Tuning a helical minibinder against PhoP

A tryptophan sits in a loop at one side of the binding site on bacterial PhoP, the alkaline phosphatase synthesis transcriptional regulatory protein. The rest of the site mixes aromatic, aliphatic and charged side chains, and an 82-residue minibinder lays two helices across it. All structures and effects on binding described here are computed, not measured.

Target sequence: MSGAQKTILVVDDDEDFREQMSLQLEAAGYNVVTADGEEAARRTLEDLNPDLAVIDLMMEHVDGGFTLAYRLKKRQPPVPVIMITAVASETGLDFASAAASESGWMRVDALLSKPVRPEQLRREIARLLPE

Starting binder: PPRRLRRAADEDDEDRRERILRFLEMMLEELKEIMKRFNRVMDALDEGRNSPRTRKQLRQVRKELREFFKNLRRKLREFARQ

Backbone model:
């Protein structure tokens, strides 16, 4: 009751993914704002101060995801960033290892592989947004 | 199932996993180097150094990121089919 509802920005060019994320994160008590790419996210960020961002590495526009992550981490206060990618779900160690030992060079707070389990995503959000 | 048959299947899975891990280690090192340049260019722009050279460097490193992930995705799909 005493805390404001946290706002999560979700950036993904897949409409079904954005809708699914909105429904499950809203059910978890978050306010969700979506954008379908870097340009839409930049416009949204002119007036939005999200508490956390979930950014899909869109394989055709992946460079936009890293640009957004850079800008979000430069905000005051810095916005935590979770990146989601369709890369390498089968090995399990490849991106956890990158996130654990070298995440400073990527300027993201977590990197998850698609398909993303809703419980896994909510755990990472809760870790990065303690209340 | 015969133990020899199970060992052969285990070894094939372990060999594939090792090849994937080596590939991913190489790719992570390459990504790290691209991101170092990306971060330097973004820092320059954030500090107000908006020269034609810096903008060209940004376009080049963004292209490198796109090609890196395109190649990574293709190779991992190939590994998943083996």

The binder's first helix runs past that tryptophan, W105, and the target's F66 and Y70, while its second meets the target's D63, M59 and V87. Each candidate is compared with the template, the best design so far. Mutations always refer to the binder.

The first candidate, F38->Y, is predicted to bind more weakly. The phenylalanine, in the first helix, packs against the target's F66 and T67. Tyrosine keeps F66 and hydrogen bonds to T67, but those bonds may not repay the cost of stripping water from its hydroxyl.

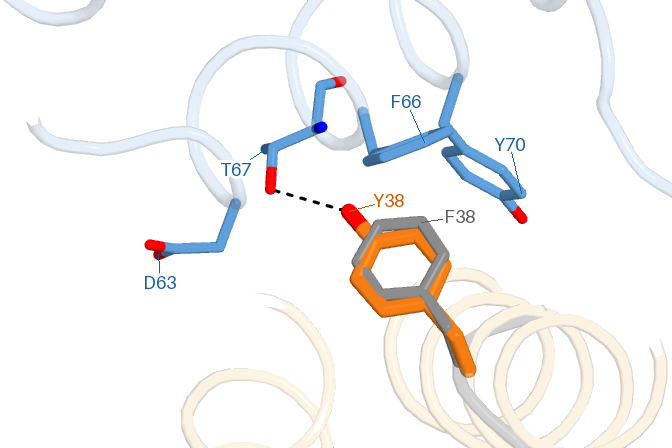
F38->Y near target F66 and T67, with the old side chain gray, the new one orange and target residues blue. Only one of the repeated predictions is pictured each time, with dashes for its possible hydrogen bonds; the description keeps to bonds found in a majority of the models.

I20->V leaves predicted affinity about the same. This first-helix isoleucine has no lasting contact with the target, and although valine touches the target's L93, the template stays.

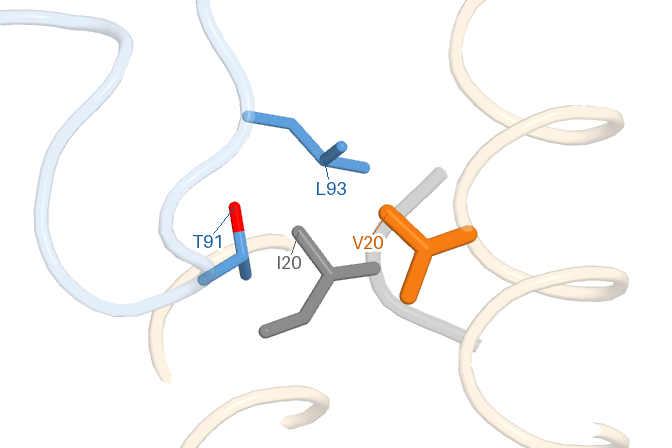
I20->V near target T91 and L93.

M42->D is predicted to destabilize the complex severely. Methionine in the first helix lies against the target's Y70, whereas the aspartate variant has no reliable modelled binding pose. A short, charged side chain is probably a poor cover for an aromatic ring.

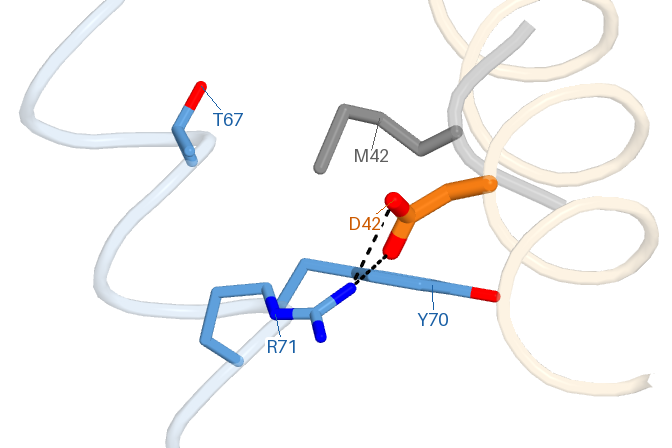
M42->D with target T67, Y70 and R71.

In the second helix, L72->K is expected to reduce affinity. Leucine packs against the target's V87, while lysine finds no steady partner, suggesting that this spot needs a nonpolar group.

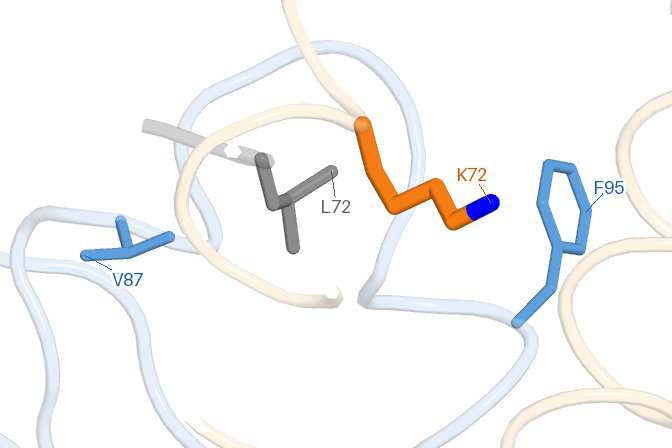
L72->K beside target V87 and F95.

M42->E is predicted to bind more weakly. Glutamate still lies against the target's Y70, with a backbone hydrogen bond as well. Its extra length may make it less disruptive than aspartate, but neither acid matches neutral methionine.

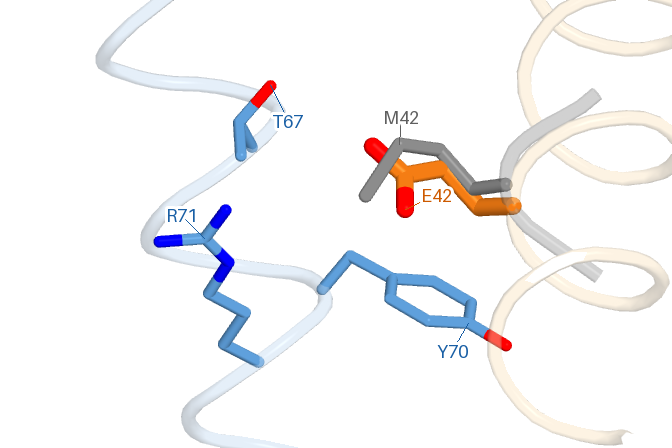
M42->E with target T67, Y70 and R71.

L76->Y makes little difference to predicted binding. This second-helix position trades the target's V87 for E90 and T91, and the binder's L24, L28 and L31 pick up contacts around the target's L93 and F95. The rearrangement brings no net gain and is not kept.

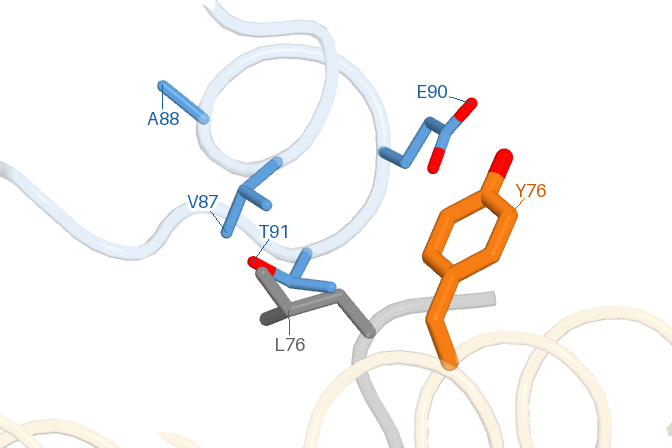
L76->Y near target V87, E90 and T91.

L65->A is predicted to destabilize the complex. Leucine in the second helix rests on the target's D63 and F66, but alanine only grazes V62 and F66, probably leaving a gap.

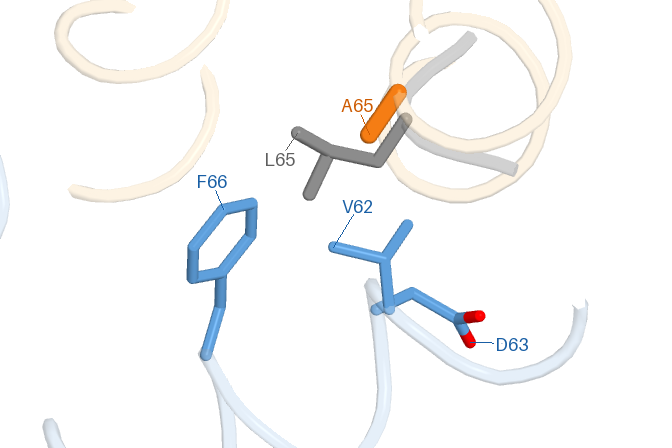
L65->A facing target V62, D63 and F66.

The pair L28->V and L76->G is expected to enhance affinity and becomes the template. In the first helix, L28 touches the target's A98, while valine reaches F95, A98 and A99. Glycine gives up the target's V87 and merely brushes T91 and L93. The binder's F23 gains the target's L93, and its L24 and L31 gain F95, though its N39 loses a hydrogen bond to the W105 backbone. Smaller side chains may let this stretch of the target settle closer, but neither mutation can be credited alone.

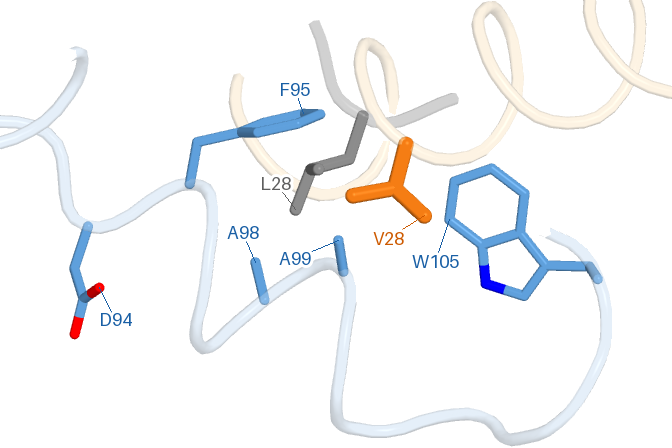
L28->V among target F95, A98, A99 and W105.

F38->I is predicted to bind more weakly than this new template. Isoleucine keeps the target's F66 but loses T67. Despite added packing earlier in the first helix, salt bridges to the target's R107, K74 and E38 disappear. Taken with the tyrosine result, this suggests that the site prefers a flat, wholly nonpolar ring.

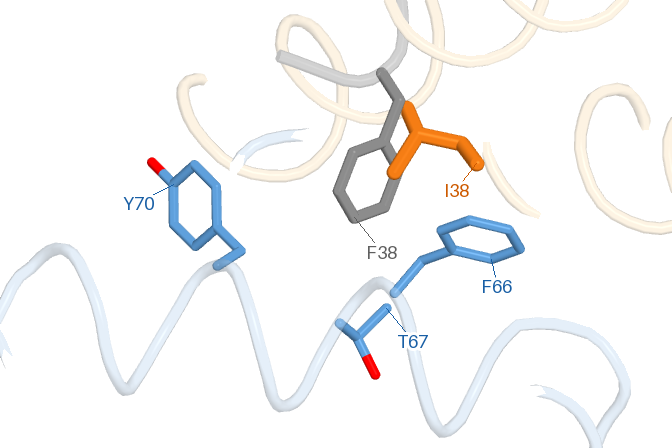
F38->I with target F66, T67 and Y70.

F69->W has no clear effect on predicted affinity and is set aside. In the second helix, phenylalanine contacts the target's L57, M58, V62 and F66. Tryptophan gives up V62 and reaches V87 and F95, but the binder's R62 and R66 lose salt bridges to the target's E38 and D63, respectively. The changes may cancel.

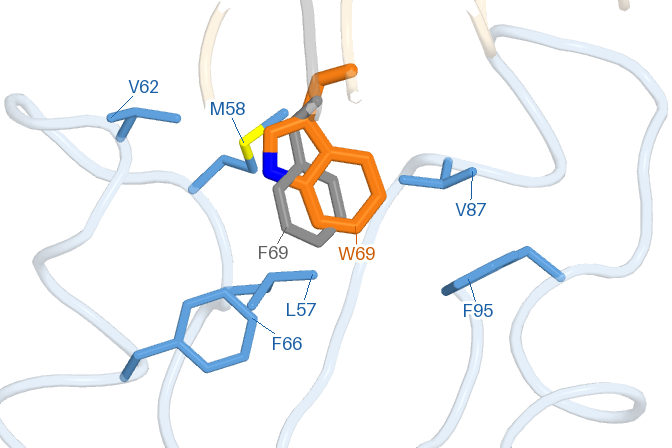
F69->W among target L57, V62, F66, V87 and F95.

L65->T is expected to reduce affinity. Threonine retains leucine's partners, the target's D63 and F66, while the binder's D46 loses its salt bridge to K74 and its R73 leaves M58. The local contacts do not explain the drop, although threonine, like alanine, offers less nonpolar surface.

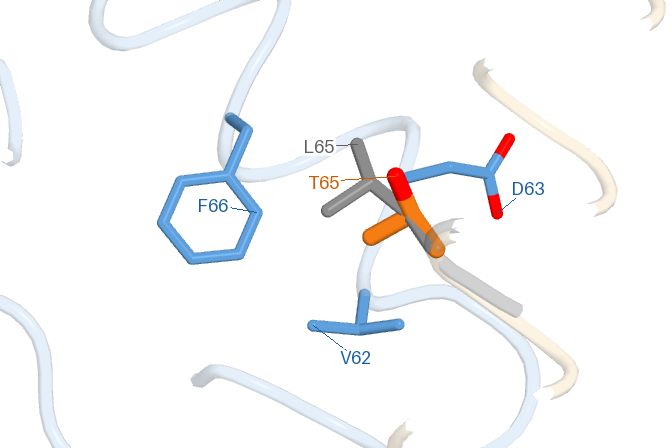
L65->T facing target V62, D63 and F66.

Together, L31->A and D46->Y are predicted to bind about as tightly as the template, which stays. Both lie in the first helix. Alanine keeps the target's W105 but loses F95, and tyrosine replaces the salt bridge to the target's K74 with packing on Y70 and K74. A loss could be masking a gain, but the pair cannot show that.

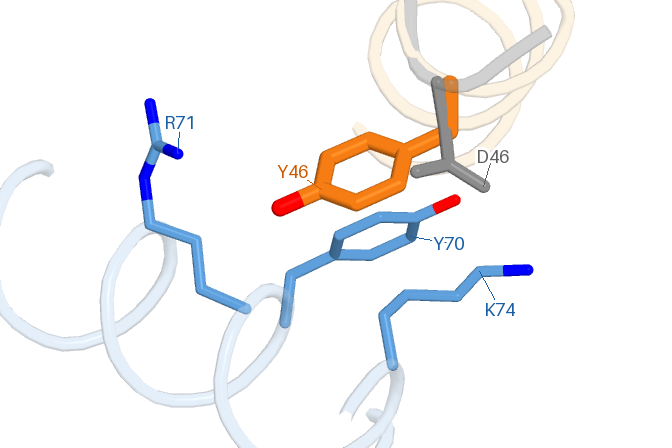
D46->Y beside target Y70 and K74.

D46->H is predicted to stabilize the complex and is carried forward. Histidine also exchanges the salt bridge for packing against the target's Y70 and K74, and the binder's E29 no longer lies close to the like-charged target E102. An exposed salt bridge is often worth little in water, so a ring covering these side chains may contribute more.

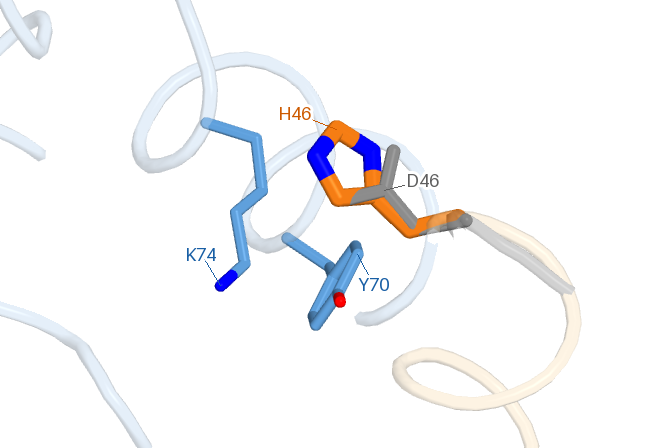
D46->H beside target Y70 and K74.

F69->L is predicted to bind more weakly. In the current template, phenylalanine touches the target's L57, V62, F66, V87 and F95. Leucine keeps L57 and V62 and adds M58, but loses V87 and both aromatic partners. Since tryptophan was tolerated earlier, this pocket seems to need a large ring.

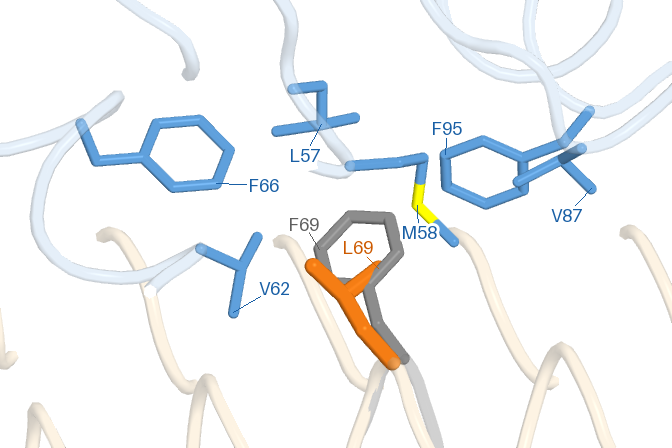
F69->L among target L57, V62, F66, V87 and F95.

With N39->Y, predicted affinity barely moves. The first-helix asparagine rests on the target's R107. Tyrosine adds Y70 and M106, including a hydrogen bond to the M106 backbone. The contacts do not explain the lack of benefit, and asparagine stays.

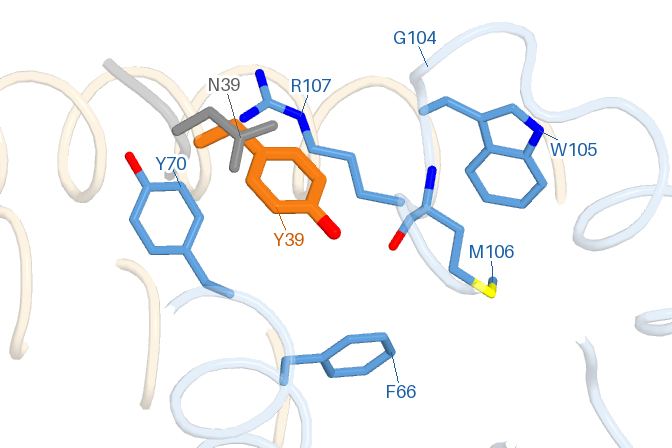
N39->Y near target Y70, M106 and R107.

R73->L is predicted to bind more tightly and joins the template. This second-helix arginine forms a salt bridge with the target's E90 and touches T91. Leucine packs against M59, V87 and E90, while the binder's R77 takes over the salt bridge. The design thus seems to gain nonpolar packing while keeping a charge pair, even though its F69 loses the target's L57 and its E29 again approaches E102.

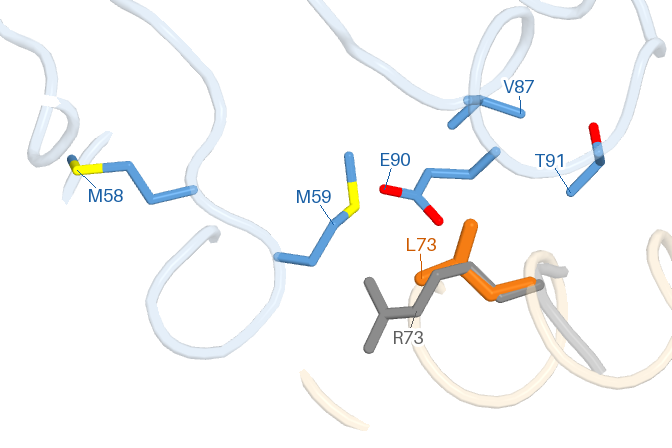
R73->L near target M59, V87 and E90.

On this template, N39->Y again leaves predicted binding essentially unchanged and is not adopted. Tyrosine makes the same additions at the target's Y70 and M106. Elsewhere the second helix gains the target's L57 and M58, while the binder's F38 and R62 lose T67. More contacts at one position need not improve the whole interface.

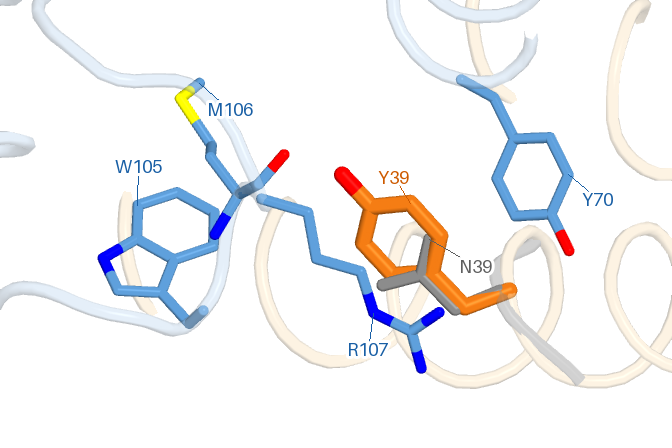
N39->Y with target Y70, W105, M106 and R107.

The best design overall carries L28->V, D46->H, R73->L and L76->G. It is predicted to bind far more tightly than the starting binder, with a confidently modelled interface.

Final binder: PPRRLRRAADEDDEDRRERILRFLEMMVEELKEIMKRFNRVMDALHEGRNSPRTRKQLRQVRKELREFFKNLLRKGREFARQ

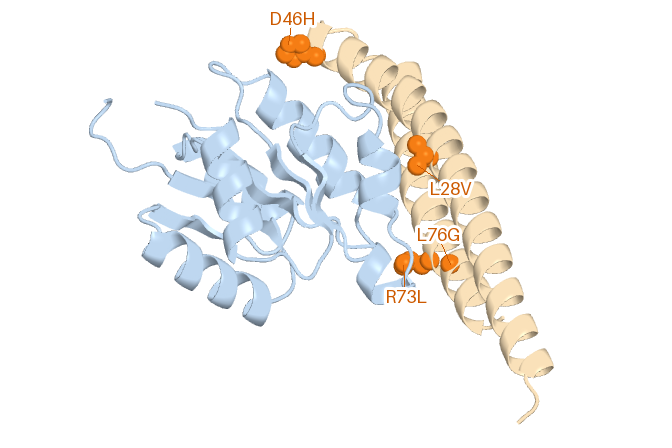
The final complex, with the target pale blue, the binder pale orange and side chains that differ from the start as orange spheres.

For this target, the predictions favor a broad nonpolar face. Around the target's F66, they favor phenylalanine at binder position 38, leucine at 65 and a large aromatic ring at 69. The target's V87 is best met by leucines at 72 and 73, and its Y70 by methionine at 42 and histidine at 46. Valine at 28 and glycine at 76 are favored as a pair, with the first helix lying against the target's L93, F95 and W105.

Charge belongs around this core, where the modelled salt bridges join binder K32 to target E102, D43 to R107, R62 to E38 and D63, R66 to D63, and R77 to E90. The predictions disfavor acids at binder position 42, lysine at 72, smaller side chains at 65, leucine at 69, and tyrosine or isoleucine at 38.